Sequence changes at the interface of a two-helix minibinder and an Spx/MgsR family protein

The target is an Spx/MgsR family RNA polymerase-binding regulatory protein from a candidate bacterial phylum, possibly shown here as a single domain. Each structure and each change in binding described here is computed, not measured.

The target sequence is MTTTIYGIPNCQTVQKALKWLDNNNIAYTFWDYKKLGIDKSHLEKWCNMHTWQKVLNQSGMMWRKASPEAKEKVIDQASAIEYMITTPTSIKRPIIESDSKIVIGFNPESYATIFG

The binder is a 72-residue minibinder, and its starting sequence is SKKKKKEFLASQRMILLKIVHEIIKALAEIVQKNFGGGEKKKLNKLLSKIEDALEEIILKFFKGLRKIVDNQ

In the modelled complex, two binder helices lie across a site made of the target's first residues, the strand around Trp31, and the stretch from Lys35 to Asp39. From the first helix, Met14 and Leu17 rest against Trp31, Met14 also touches the loop from Gly37 to Asp39, and Leu17 reaches Leu36. Lys18 forms a salt bridge with Asp39, His21 hydrogen-bonds to Thr4 and touches Trp31, and Lys25 lies against Thr2. From the second helix, Glu55 and Leu59 contact Leu36, Leu59 also touches Lys35, and Glu56 pairs with Lys35. This design is the first parent sequence.

With E29Q and E56D made together, this binder is predicted to bind the target just like the parent sequence. Glu29, on the first helix, only grazes the target's Thr2, and Gln29 rests on it more fully. On the second helix, Asp56 keeps the salt bridge to Lys35. The changes probably cost little because position 29 stays polar and position 56 stays acidic. The parent sequence is kept.

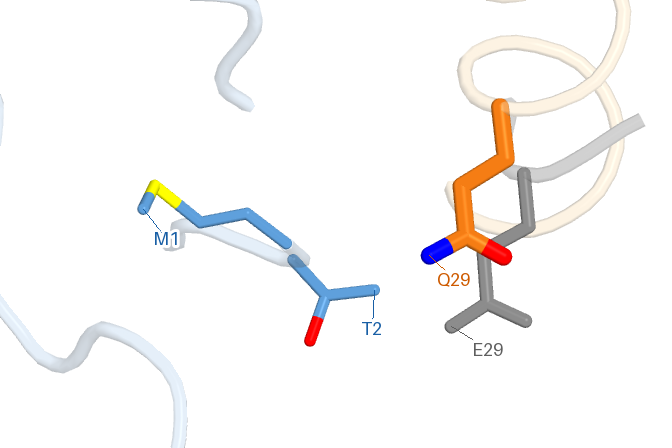
Close-up of E29Q, with the old side chain in gray, the new one in orange, and the target's Met1 and Thr2 in blue. The close-ups each come from a single predicted structure, whose polar contacts are dashed; the discussion ignores those that don't recur across predictions.

The next mutant carries E55L on the second helix, and it is predicted to associate with the target as readily as the parent sequence. Glu55 lies against the target's Leu36, and Leu55 does the same. An apolar side chain should suit Leu36 better than a charged one, yet the model shows no benefit, and the contacts do not say why. The parent sequence is kept.

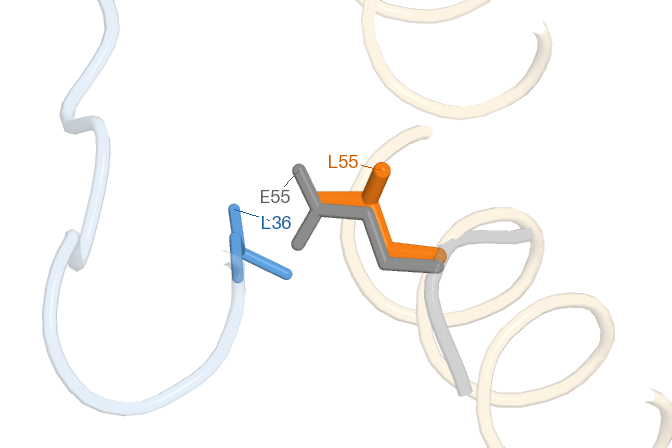
Close-up of E55L beside the target's Leu36.

Judged against the parent sequence, K18R combined with K41E is predicted to confer diminished binding. Arg18 keeps the salt bridge to the target's Asp39 and adds contacts with Trp31 and His42, including a hydrogen bond to His42. Lys41, on the second helix, has only a marginal contact with Asn25, and Glu41 has none. The richer contacts of Arg18 do not explain the loss, and the two changes cannot be separated. Neither is carried forward.

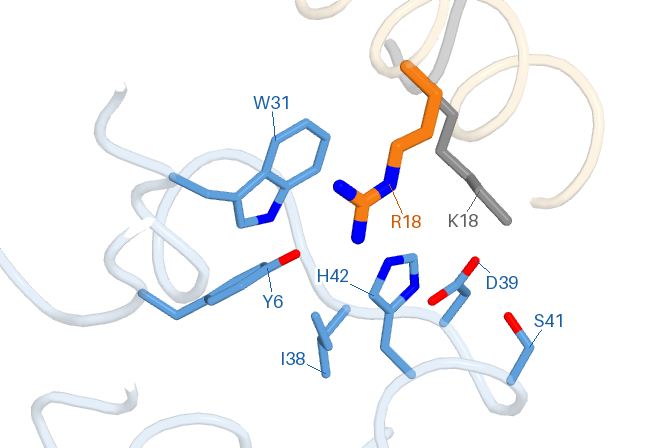
Close-up of K18R with the target's Tyr6, Trp31, Ile38, Asp39, Ser41 and His42.

According to the structural model, E55F increases binding to the target. Glu55 touches only Leu36, whereas Phe55 covers both Leu36 and Trp31. A likely reason is that an aromatic ring suits this apolar, aromatic patch better than a carboxylate does. Phe55 is carried into the parent sequence.

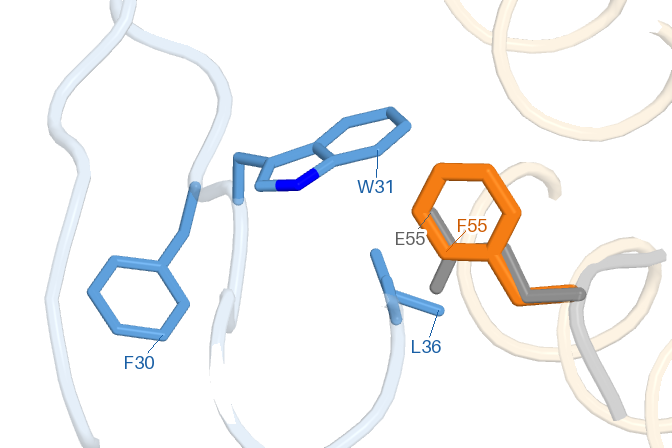
Close-up of E55F with the target's Phe30, Trp31 and Leu36.

The mutant with A28K and D52E is thought to leave this binder better able to bind the target. Ala28, on the first helix, makes slight contact with Thr2. The side chain of Lys28 hydrogen-bonds to the backbone of the target's Tyr28 and lies against Thr29. On the second helix, Asp52 has no lasting contact, while Glu52 forms a salt bridge with Lys35, perhaps because its side chain is longer. Gln32 also settles against Ala27. The model does not divide the gain between the two changes, and both join the parent sequence.

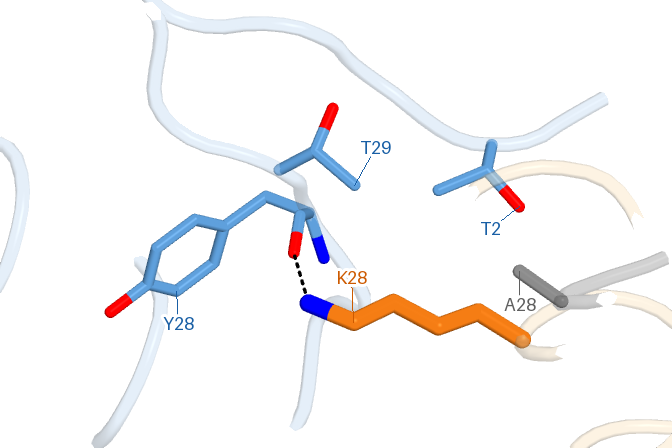
Close-up of A28K with the target's Thr2, Tyr28 and Thr29.

For K4E, near the start of the first helix, the prediction is no change in binding. Neither Lys4 nor Glu4 has a lasting contact with the target, so reversing the charge here probably matters little to the interface. The parent sequence is kept.

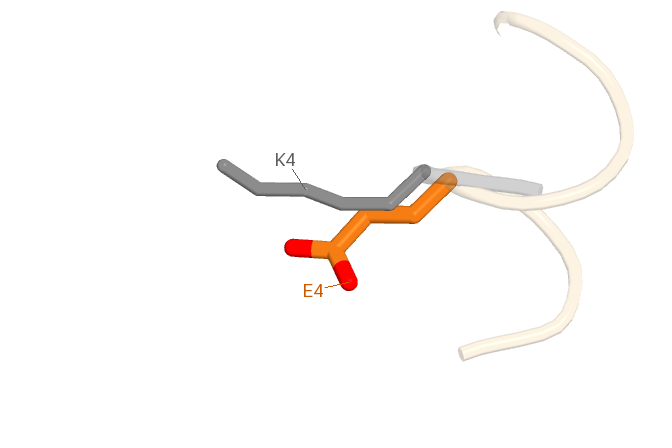
Close-up of K4E, where no target residue is close enough to be drawn.

With M14N, this binder is predicted to bind the target far more loosely than the parent sequence. Met14 sits on the first helix against Trp31, Gly37 and Ile38. With Asn14, the model no longer places the binder reliably, so no new contacts can be read. The likely problem is a small polar side chain where an apolar one had covered Trp31 and Ile38. The change is dropped.

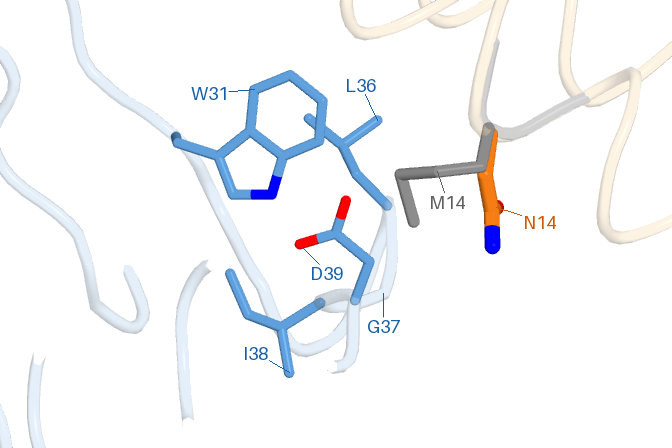
Close-up of M14N, laid onto the earlier design's pose, with the target's Trp31, Leu36, Gly37, Ile38 and Asp39.

The L17Y mutant is predicted to associate with the target far less readily than the parent sequence. Leu17, on the first helix, lies against Leu36. Tyr17 leaves the model without a dependable placement of the binder. The larger, partly polar ring may not fit the space that leucine fills. The change is dropped.

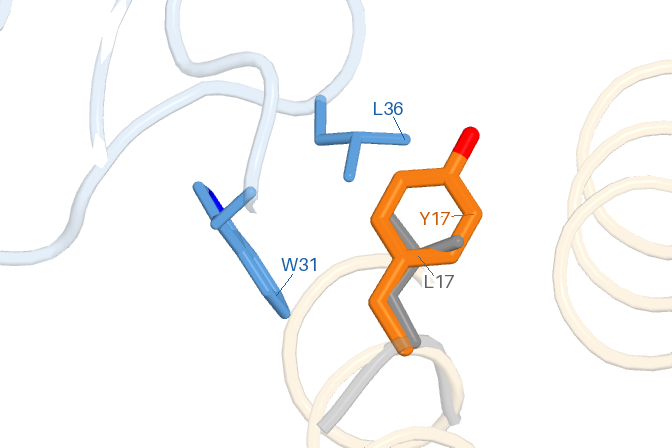
Close-up of L17Y with the target's Trp31 and Leu36.

Judged against the parent sequence, Q32N together with L46E is predicted to confer diminished binding. Gln32, on the first helix, rests on the target's Ala27, and the shorter Asn32 hardly reaches it. Position 46, on the second helix, has no lasting contact before or after. The weakened Ala27 contact may contribute, but an effect of L46E cannot be excluded. Neither change is kept.

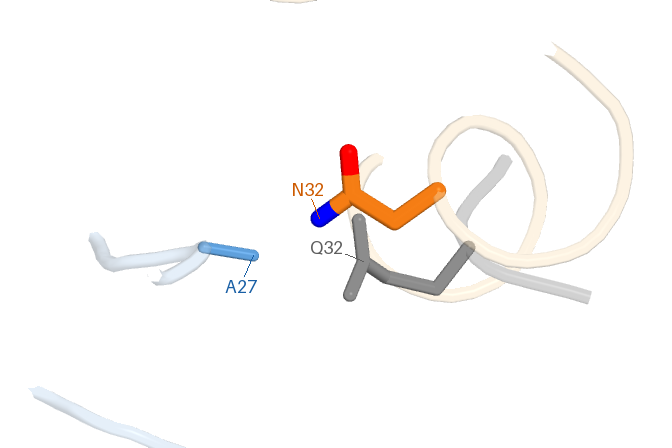
Close-up of Q32N beside the target's Ala27.

According to the structural model, E29I decreases binding to the target. In the parent sequence the side chain of Glu29 hydrogen-bonds to the backbone of Thr2. Ile29 still touches Thr2 but cannot make that bond, because its side chain is purely hydrocarbon, and this probably accounts for part of the loss. The contacts from Gln32 to Ala27 and from Glu52 to Lys35 also disappear. Glu29 stays.

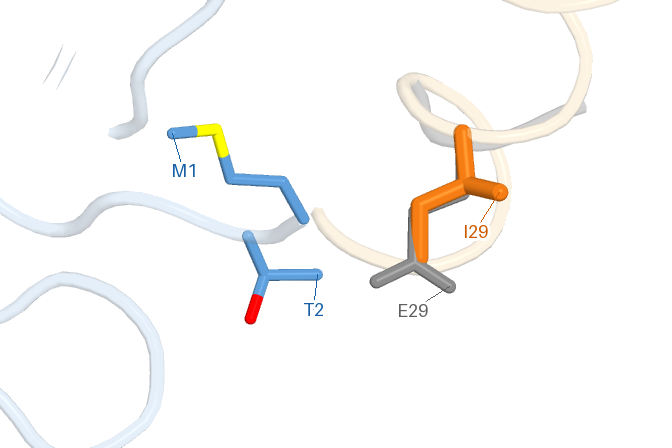
Close-up of E29I with the target's Met1 and Thr2.

The N44Y mutant is thought to leave this binder less able to bind the target. Asn44, on the second helix, has only a faint contact with Ala27. Tyr44 lies firmly against Ala27, but Gln32 loses its own contact there. The bulky ring seems to replace an existing contact rather than add to it. Asn44 stays.

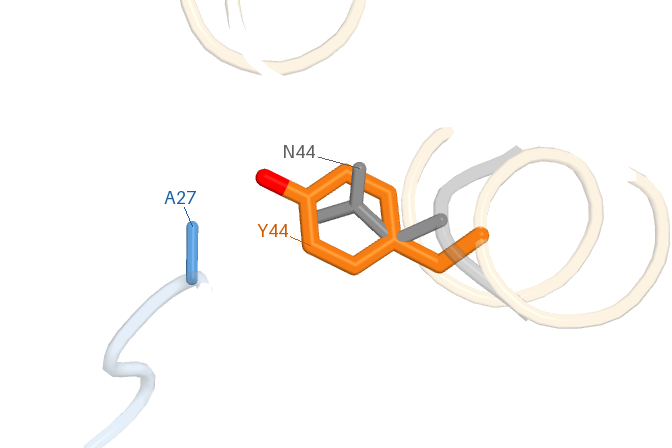
Close-up of N44Y beside the target's Ala27.

For H21Q, on the first helix, the prediction is again no change in binding. His21 hydrogen-bonds to Thr4 and Thr29 and lies against Thr29 and Trp31. Gln21 still touches Thr29 and Trp31, and its side chain hydrogen-bonds to the backbone of Phe30. The binder also shifts on the target. Lys3 and Glu7 gain salt bridges to the target's Glu82 and Lys40, while Lys18 loses its pairing with Asp39, Lys28 its bond to Tyr28, and Met14 its contact with Gly37. These gains and losses may roughly cancel. His21 stays.

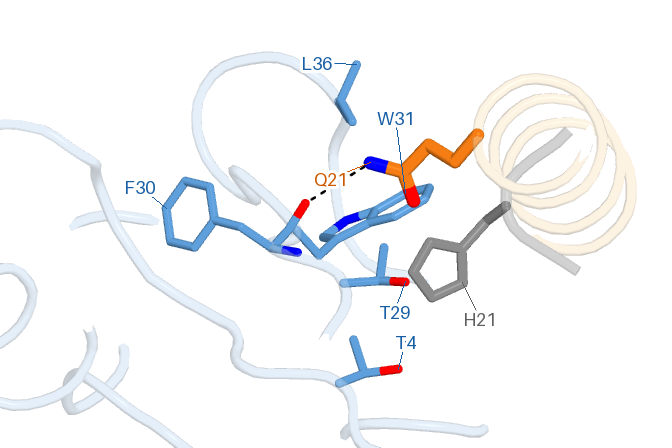
Close-up of H21Q with the target's Thr4, Thr29, Phe30, Trp31 and Leu36.

With F55H, this binder is predicted to bind the target just like the parent sequence. His55 still covers Trp31 and Leu36, as Phe55 does, perhaps because both side chains are aromatic. The contacts of Gln32 with Ala27 and Glu52 with Lys35 are lost, without a visible cost in the prediction. Phe55 stays.

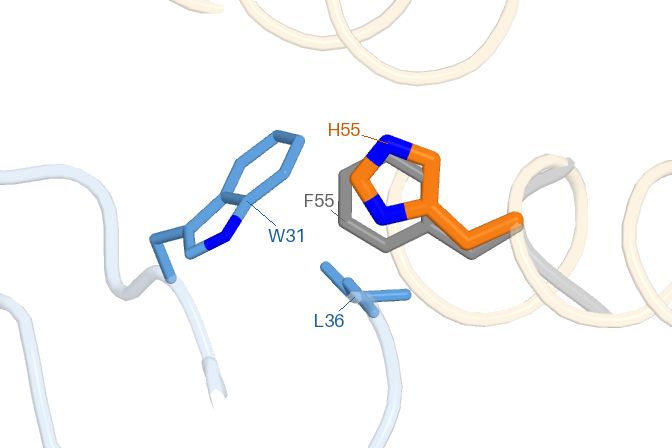
Close-up of F55H with the target's Trp31 and Leu36.

The L17W mutant is predicted to associate with the target far less readily than the parent sequence. Leu17 rests on Leu36, and with Trp17 the model again finds no trustworthy placement. Tryptophan is much larger than leucine, so crowding is a reasonable inference. Leu17 stays.

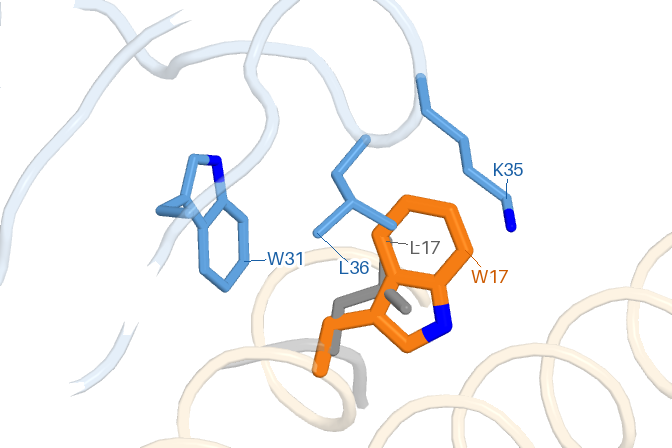
Close-up of L17W with the target's Trp31, Lys35 and Leu36.

Judged against the parent sequence, M14I combined with L59K is predicted to confer greatly diminished binding. Met14 covers Trp31, Gly37 and Ile38, and Leu59, on the second helix, lies against Lys35. The mutant has no reliable modelled placement. Lys59 would bring a positive charge near the target's Lys35, a plausible source of repulsion, but M14I may be equally responsible. Neither change is kept.

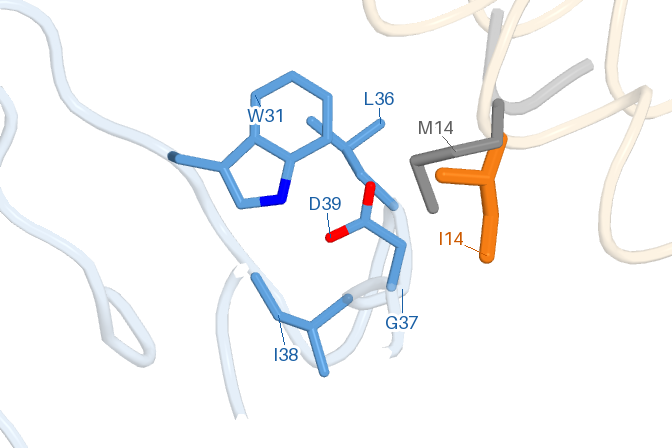
Close-up of M14I with the target's Trp31, Leu36, Gly37, Ile38 and Asp39.

According to the structural model, K18P together with L59M sharply decreases binding to the target. Lys18 pairs with Asp39 and Leu59 touches Lys35, and the mutant's placement is too uncertain to show what replaces them. Proline has no charge to offer Asp39 and tends to disrupt helices, so it is a likely contributor, though L59M is not tested alone. Neither change is kept.

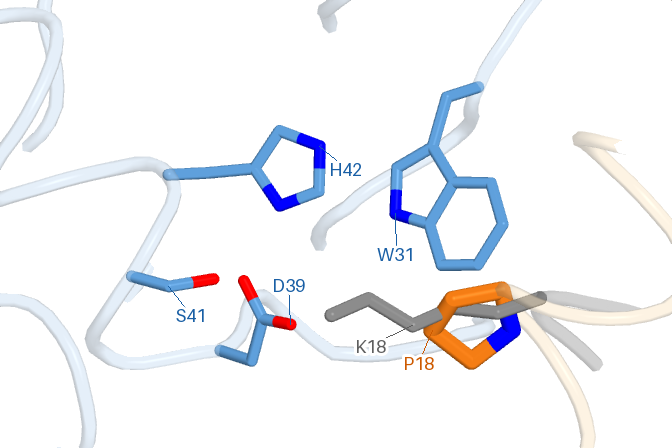
Close-up of K18P with the target's Trp31, Asp39, Ser41 and His42.

The E51L mutant is thought to leave this binder far better able to bind the target. Glu51, on the second helix, only skims Thr29 and Phe30, whereas Leu51 lies firmly against Thr29. Lys28 gains contact with Thr2 and Leu59 with Leu36, while His21 gives up its hydrogen bond to Thr4. An apolar side chain probably suits this spot better than a charged one. Leu51 joins the parent sequence.

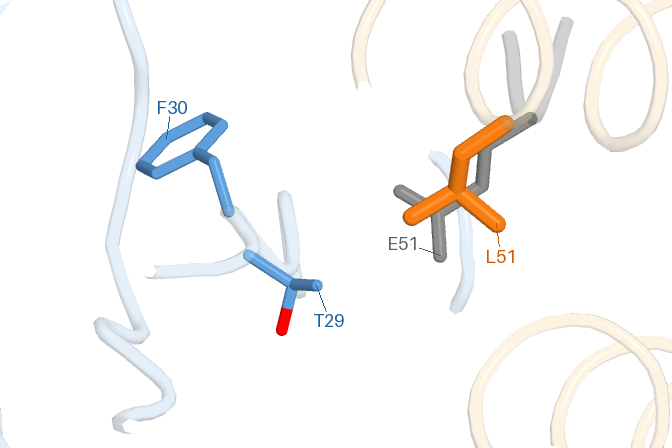
Close-up of E51L with the target's Thr29 and Phe30.

The best design overall is therefore the one carrying A28K, E51L, D52E and E55F, and it is predicted to bind far better than the starting design. Its sequence is SKKKKKEFLASQRMILLKIVHEIIKALKEIVQKNFGGGEKKKLNKLLSKILEALFEIILKFFKGLRKIVDNQ

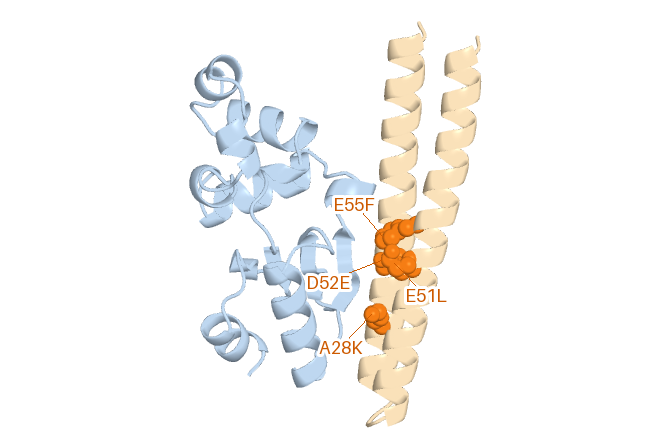
The whole final complex, with the target in pale blue, the binder in pale orange, and the side chains that differ from the start as orange spheres.

Taken together, the predictions favor a binder that covers the target's Trp31 and Leu36 with apolar and aromatic side chains and surrounds them with matched polar contacts. Position 17 calls for leucine, since both larger aromatic residues fail there. Position 14 favors methionine: asparagine fails alone, while isoleucine is tested only alongside L59K. Position 55 does best with an aromatic ring, phenylalanine or histidine, and position 51 favors leucine over glutamate.

Around this core, the target's Lys35 favors acidic partners at positions 52 and 56, and Asp39 a lysine at position 18. Position 28 appears to suit lysine, although that change is tested only with D52E. Position 29 should remain polar near Thr2, and position 21 accepts histidine or glutamine. Leu59 is best left alone, though its replacements are never tested separately. The predictions advise against polar or oversized side chains in the apolar core, proline within the first helix, and bulk at position 44 that competes with Gln32 for Ala27.